Target: the Clp protease ClpP from Lactobacillus.

Target sequence: MVTIPMNGEVIPSDYADVYDYLGYESINPKAVKQALNEANGSDVELEINSPGGYVDAGSEIYTALKEYPGKVTAKITGQACSAASWIALAADRVEMSPTAQMMIHSCLL

Starting minibinder: QEIIDEPLRIDASASYITFEKDDNGKLTHEDEDISIELLFKDGILTVTINGEVYLFESPFDLN

A model of the two together, with the target as the first chain:
Amino acid sequence: MVTIPMNGEVIPSDYADVYDYLGYESINPKAVKQALNEANGSDVELEINSPGGYVDAGSEIYTALKEYPGKVTAKITGQACSAASWIALAADRVEMSPTAQMMIHSCLL
Amino acid sequence: QEIIDEPLRIDASASYITFEKDDNGKLTHEDEDISIELLFKDGILTVTINGEVYLFESPFDLN
């Protein structure tokens, strides 16, 4: 089983260098896709602690997880808010650790 | 069914909350105190908590 840490803001892949320079943890589609490719169909556990972030990046990550042939477990270790809550929903199993939070937010009309 | 434009917070307490996805794509958790169902279909997330239904529109283009 492969563990993919998913800490910090969900960002476009092009922003990763800026976030790394500033010392901010982040989640981006390129890094997630690379980790899934290296996992090569093995079961994957996402360890999520994220306030959310950019919708387009979140959508890209969601799609990559849904297309992954192995089993995906999302383990929320702190929070999964906004885009991160949507990303967690791509998983086959979701586990919330004690005191973990999931905050689901949308605007419907 | 009611459309919600405010955040819905689901908090785990002193124990784990675990969801398993079924054959219809629905993530479910049920214990003696609470029943939670999460179904994400056609861009709409349906959250059912103890029979009360909450609808969220995903900002993702997931059709």
């Amino acid at each position: 089983m492969v563990t993919i840490p998913m800490n910090g803001e969900v960002i476009p892949s092009d922003y990763a260098d800026v976030y790394d320079y500033l010392g901010y943890e982040s989640i981006n589609p390129k890094a997630v896709k690379q980790a899934l490719n290296e996992a090569n169909g093995s079961d994957v556990e996402l360890e999520i602690n994220s306030p959310g972030g950019y919708v387009d990046a979140g959508s890209e990550i969601y799609t990559a997880l849904k297309e992954y042939p192995g089993k995906v477990t999302a383990k929320i270790t702190g929070q999964a808010c906004s885009a991160a809550s949507w990303i967690a929903l791509a998983a086959d199993r979701v586990e919330m650790s004690p005191t973990a939070q999931m905050m689901i937010h949308s605007c419907l009309l | 069914q009611e459309i919600i434009d405010e955040p819905l917070r689901i908090d785990a307490s002193a124990s784990y909350i675990t969801f398993e996805k079924d054959d219809n794509g629905k993530l479910t958790h049920e214990d003696e105190d609470i029943s939670i169902e999460l179904l994400f279909k056609d861009g709409i997330l349906t959250v059912t908590i103890n029979g009360e239904v909450y609808l969220f529109e995903s900002p993702f283009d997931l059709n």

All structures and binding effects here are computed rather than measured, and may be mistaken.

## Round 1

What does L27I/P59A do to the starting design, the first parent?

Prediction: It scores far below the parent, which stays until a variant outscores it. Binder Leu27 on strand 3 contacts target Val94, and loop residue Pro59 meets target Val55 and Trp86. The variant cannot be placed reliably, so the cause is unclear.

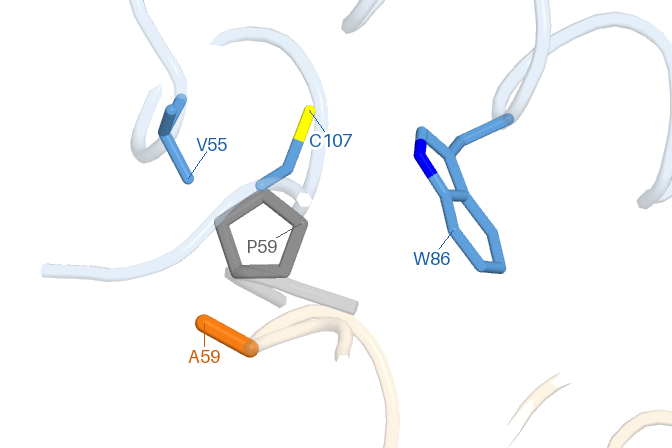
P59A near target Val55, Trp86 and Cys107, with the old side chain gray, the new one orange and target residues blue. The close-ups each come from a single predicted structure, whose polar contacts are dashed; the text follows the consensus of the predictions, so the two can differ.

## Round 2

How does I17L/P59S fare?

Prediction: It outperforms the parent in silico and replaces it. On binder strand 2, Leu17 keeps isoleucine's contacts with target Met96. Binder Ser59 trades proline's packing for hydrogen bonds to the backbone of target Cys107 and Leu109, and binder Glu57 also bonds to Cys107, plausibly securing the target's tail.

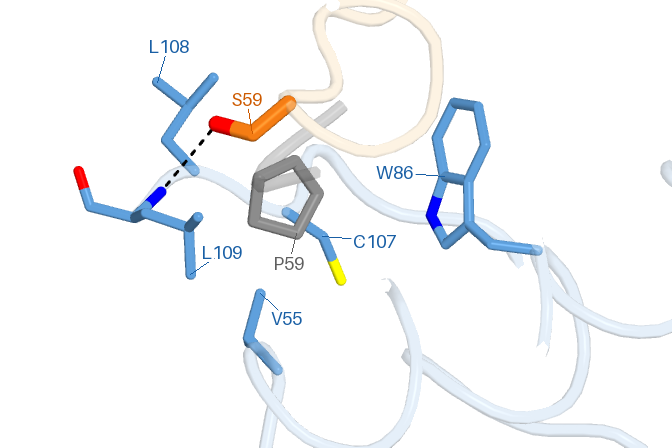
P59S among target Val55, Trp86 and Cys107 to Leu109.

## Round 3

What follows from D11M/Y16F?

Prediction: The pair is predicted to be tolerated, and the parent stays. Binder Met11 on strand 1 gains packing against target Gln101. The binder's loop Phe16 rests on target Ser97 and Pro98 as tyrosine does, suggesting the hydroxyl is dispensable.

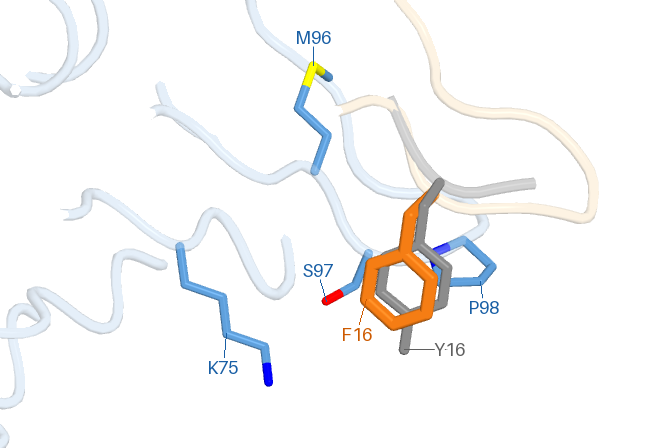
Y16F beside target Met96, Ser97 and Pro98.

## Round 4

How does A12S/L45R compare?

Prediction: It is predicted to weaken binding greatly, and no dependable complex emerges. Binder Ala12 lies against target Met96, and Leu45, on strand 5, against target Trp86, Leu89 and Ile104. Both edits bring polarity to greasy surfaces, a likely mismatch.

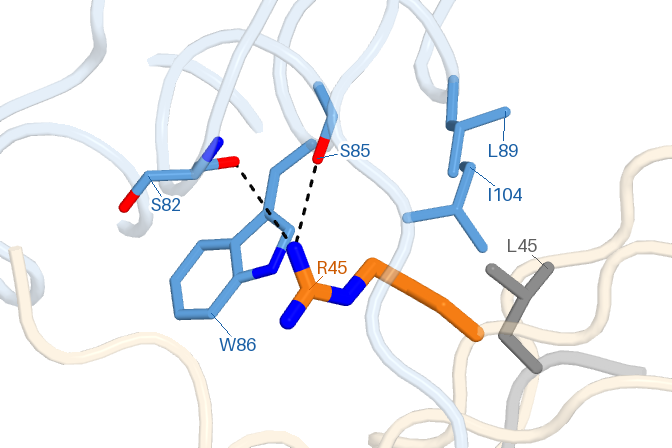
L45R near target Trp86, Leu89 and Ile104.

## Round 5

What about F19Q/L45K?

Prediction: The predicted effect is strongly negative, leaving the binding geometry uncertain. Binder strand 2 loses the Phe19 ring that covers target Val94 and Met96, while position 45 again receives a charge. Either could disrupt hydrophobic packing.

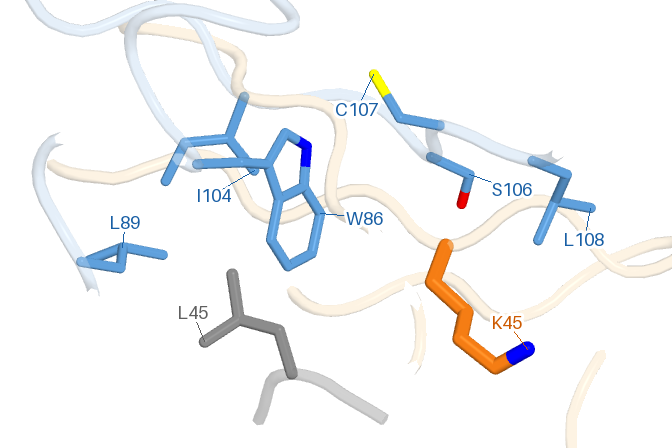
L45K, laid onto the parent's pose, near target Trp86, Leu89 and Ile104.

## Round 6

Where does L8F/F19I land?

Prediction: It scores far below the parent. Both binder strand positions keep their backbone hydrogen bonds, but Ile19 lacks phenylalanine's packing on target Val94 and Met96, and binder Ile10 also leaves Met96. Hydrophobicity alone may be insufficient at 19, though Phe8 could contribute.

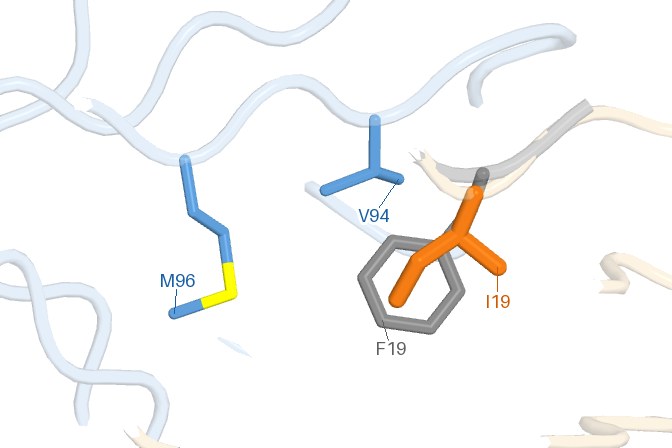
F19I beside target Val94 and Met96.

## Round 7

What is the effect of A14L/L17I?

Prediction: The variant underperforms in silico. The binder's loop Leu14 only grazes the target, and Ile17 retains the contacts with target Met96. Binder Lys21 loses a hydrogen bond to target Leu89, but the edited positions explain little.

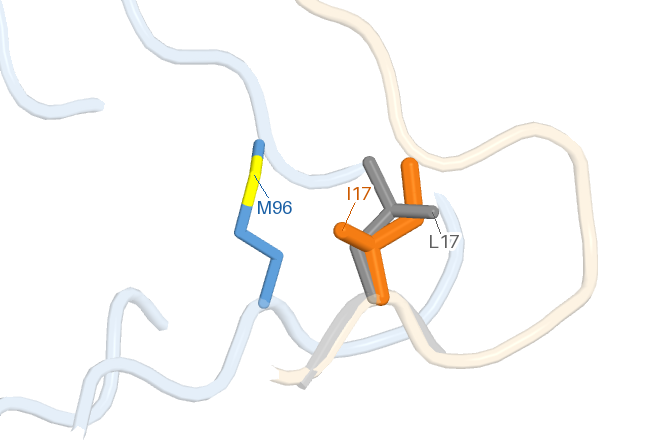
L17I beside target Met96.

## Round 8

How does A12F/L27F do?

Prediction: It is predicted to be damaging. Binder Phe27 reaches target Leu89 and Ala91 as well as Val94. However, binder Phe12 loses alanine's packing on target Met96 and backbone bond to Ala100, suggesting this loop has little room for a ring.

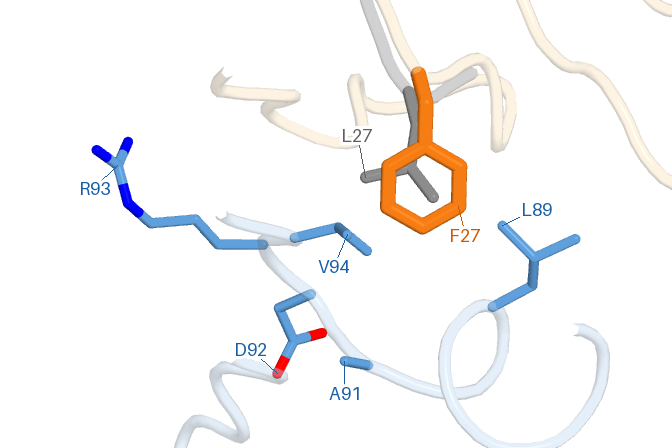
L27F near target Leu89, Ala91 and Val94.

## Round 9

What comes of Y16T/D61P?

Prediction: It scores level with the parent and is not kept. In the binder's loops, Thr16 gives up the ring's packing on target Ser97 and Pro98, while Pro61 settles against target Tyr62. The changes may cancel, or both may be minor.

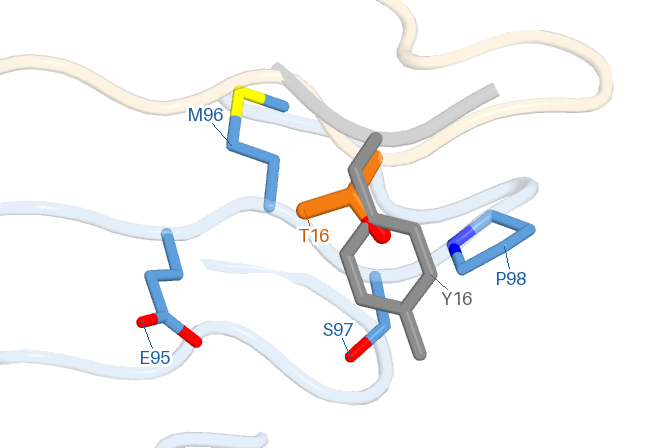
Y16T beside target Glu95 to Pro98.

## Round 10

How does F40M/E57Y compare?

Prediction: The predicted effect is neutral, so the parent remains. On binder strand 4, flexible, nonpolar Met40 still contacts target Tyr62 and Trp86. On strand 6, Tyr57 loses packing on target Leu108 but keeps its backbone bonds to Ser106 and Cys107.

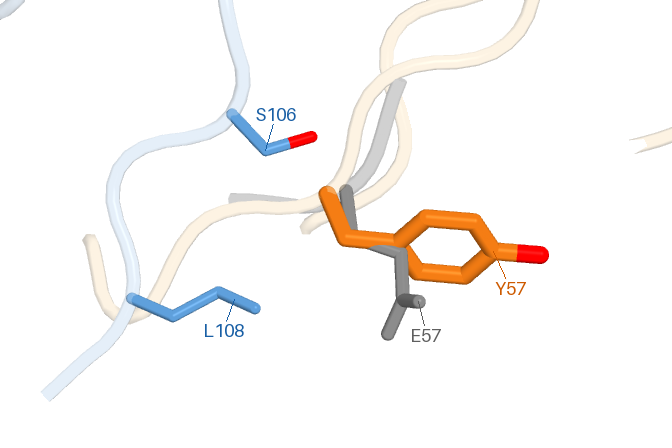
E57Y near target Ser106 and Leu108.

## Round 11

What does I10Q/E57M do?

Prediction: It underperforms badly in silico, with no trustworthy placement. Binder Ile10 on strand 1 leans on target Met96, which polar glutamine probably suits poorly. Binder position 57 bonds through its backbone, making it the less likely cause, though neither edit is isolated.

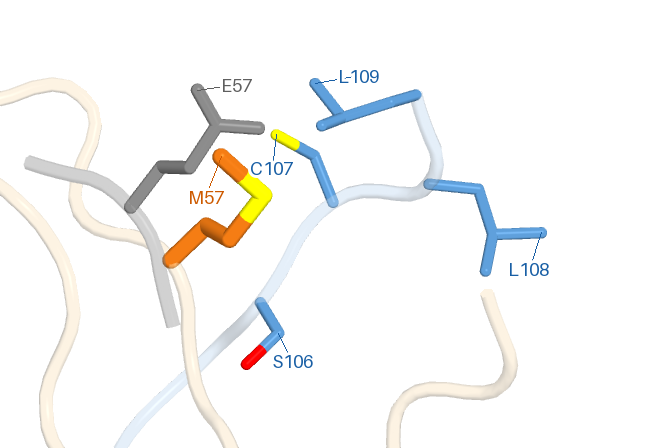
E57M beside target Ser106 to Leu109.

## Round 12

What about S15K/L38F?

Prediction: It is predicted to strengthen binding and becomes the parent. On binder strand 4, Leu38 hardly reaches the target, whereas Phe38 presses against target Leu89, Met102 and Ile104. The larger ring plausibly fills a hydrophobic gap. Binder Lys15 stays peripheral, although its loop swaps a backbone bond from target Thr99 to Pro98.

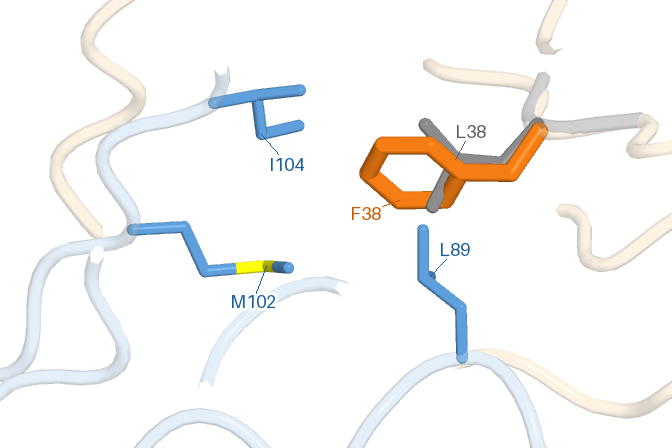
L38F among target Leu89, Met102 and Ile104.

## Round 13

Where does A12L/A14G land?

Prediction: It scores below the parent. Binder Gly14 keeps the backbone bond to target Pro98, but Leu12 loses alanine's packing on target Met96 and Pro98 and its bond to Ala100. Again, bulk at 12 seems to dislodge it.

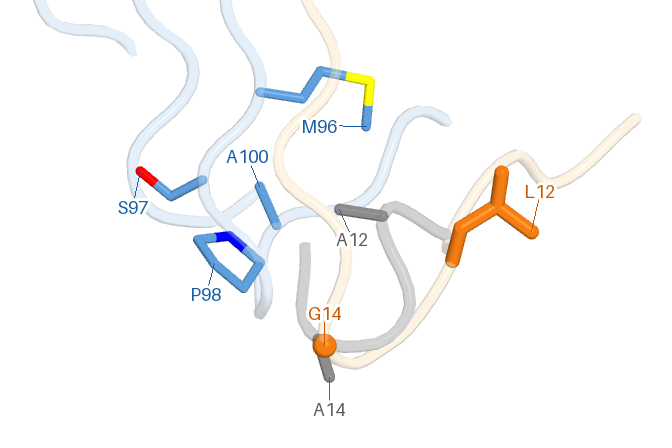
A12L/A14G near target Met96, Pro98 and Ala100.

## Round 14

How does L17F/F56G fare?

Prediction: It is predicted to be severely damaging. Binder Phe17 still engages target Met96. On strand 6, Gly56 forfeits the ring's contacts with target Trp86, Ile104 and His105, and binder Ser58 and Ser59 lose their bonds to target Cys107. Glycine probably both leaves a cavity and loosens the strand.

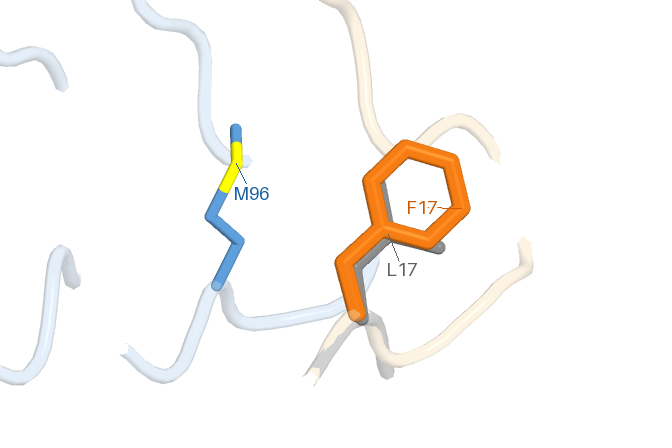
L17F beside target Met96.

## Round 15

What follows from K15R/E20V?

Prediction: Predicted binding is about the same, and the parent stands. Binder Arg15 remains at the fringe. Val20 on binder strand 2 loses glutamate's salt bridge to target Arg93, so that charge pair appears to contribute little.

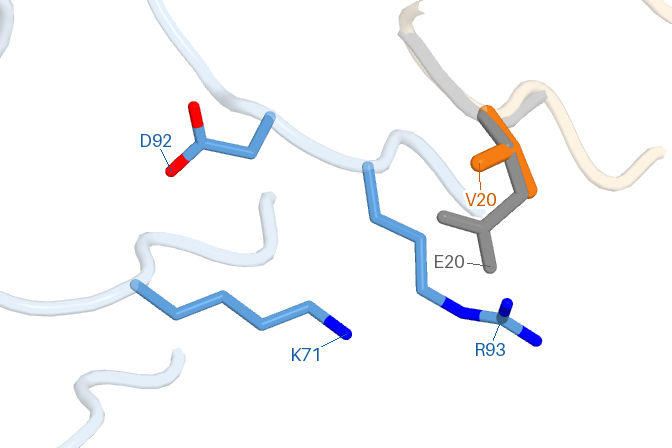
E20V near target Lys71, Asp92 and Arg93.

## Round 16

What is the effect of L45F/S58H?

Prediction: The predicted effect is negative. Binder Phe45 adds contact with target Ile104, and loop residue His58 hydrogen-bonds to target Trp86 instead of Cys107. Meanwhile binder Phe60 loses target Gly58, Tyr62 and Ala83, perhaps crowded out by the larger side chains.

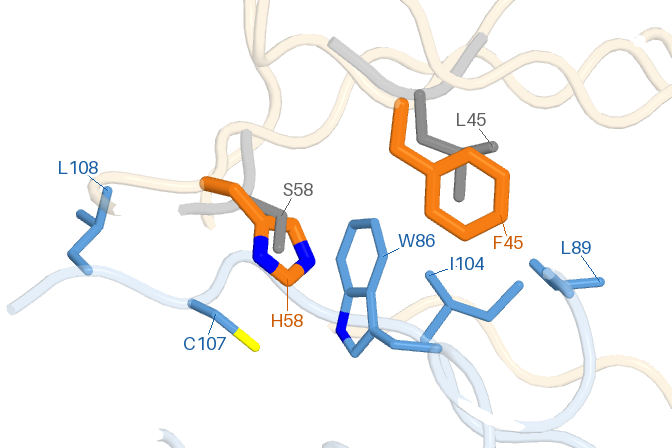
L45F/S58H around target Trp86, Leu89, Ile104 and Cys107.

## Round 17

How does A14G/D61P do?

Prediction: It scores above the parent and is carried forward. Binder Gly14 preserves the backbone bond to target Pro98, and Pro61 rests on target Ser59, where aspartate only skims target Tyr62. Both edits appeared earlier with other partners and no gain. Loop shape may matter, but the contacts do not settle it.

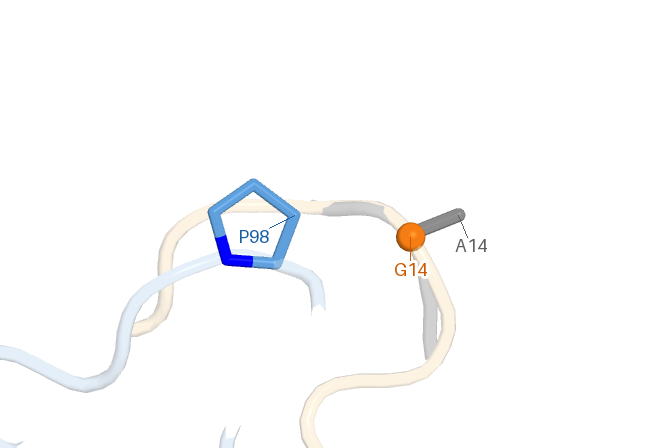
A14G beside target Pro98.

## Round 18

What comes of I4Q/R9W?

Prediction: The pair is predicted to be advantageous, giving a new parent. On binder strand 1, Trp9 replaces arginine's hydrogen bond to target Gln101 with packing across Cys81, Gln101 and Met103, while binder Asp11 now bonds to Gln101. The broad ring is the likelier contributor, since position 4 only brushes target Ser106 before and after.

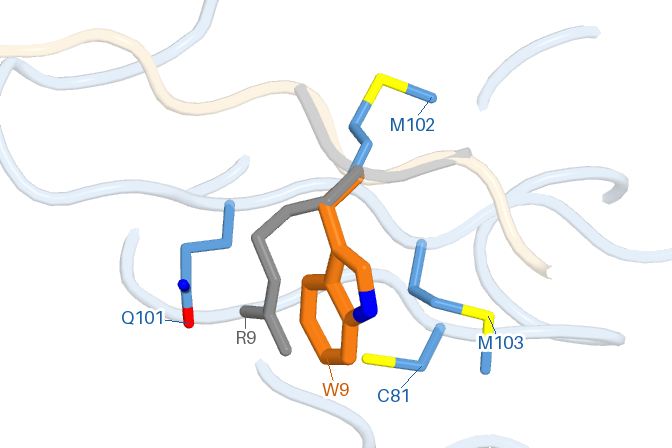
R9W near target Cys81, Gln101 and Met103.

## Round 19

How does D11P/F40Y compare?

Prediction: It matches the parent in silico and is not adopted. Binder Pro11 drops the hydrogen bond to target Gln101, while Tyr40 keeps the ring contacts with target Tyr62 and Trp86. Binder Ile10 and Phe56 each lose some packing, at no evident cost.

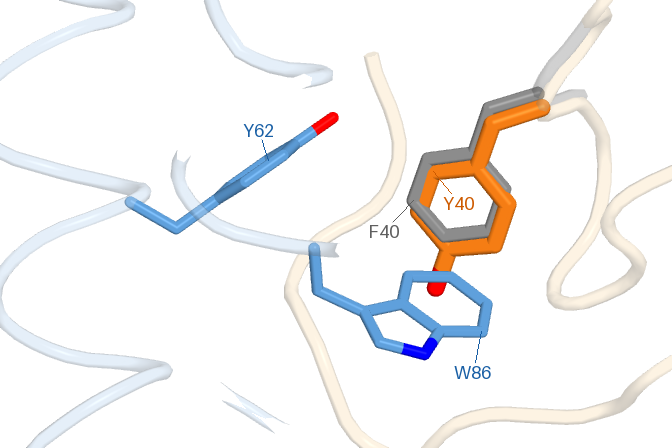
F40Y beside target Tyr62 and Trp86.

## What the target wants

The best design comes from round 18 and scores far above the start, carrying I4Q/R9W/A14G/S15K/I17L/L38F/P59S/D61P.

Final sequence: QEIQDEPLWIDASGKYLTFEKDDNGKLTHEDEDISIEFLFKDGILTVTINGEVYLFESSFPLN

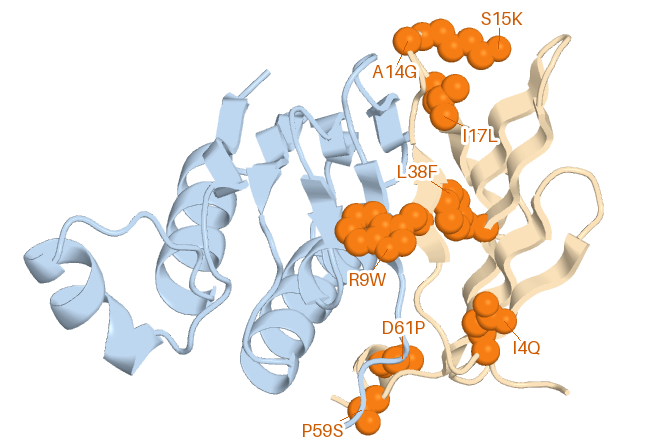
The whole final complex, with the target pale blue, the binder pale orange and side chains that differ from the start as orange spheres.

The predictions favor backbone pairing backed by hydrophobic packing. Binder positions 8, 10, 17 and 19 pair with target Ile104, Met102, Met96 and Val94, while binder residues 57 to 59 hold the target's tail, with serine favored at 59. Binder Ile10, Leu17 and Phe19 cover target Met96, and binder Phe40, Leu45, Phe56 and Phe60 surround target Trp86. These sites suit nonpolar side chains, and aromatic rings at binder positions 9 and 38 accompany predicted gains. Positions 11, 16 and 20 appear forgiving, and 40 accepts methionine or tyrosine.

Because edits come in pairs, single-position preferences are inferences. On the binder, the predictions favor keeping a small alanine at 12, phenylalanine at 19 and 56, and leucine at 27 and 45. They disfavor polarity at 10, charge at 45, and added bulk at 45 and 58 together.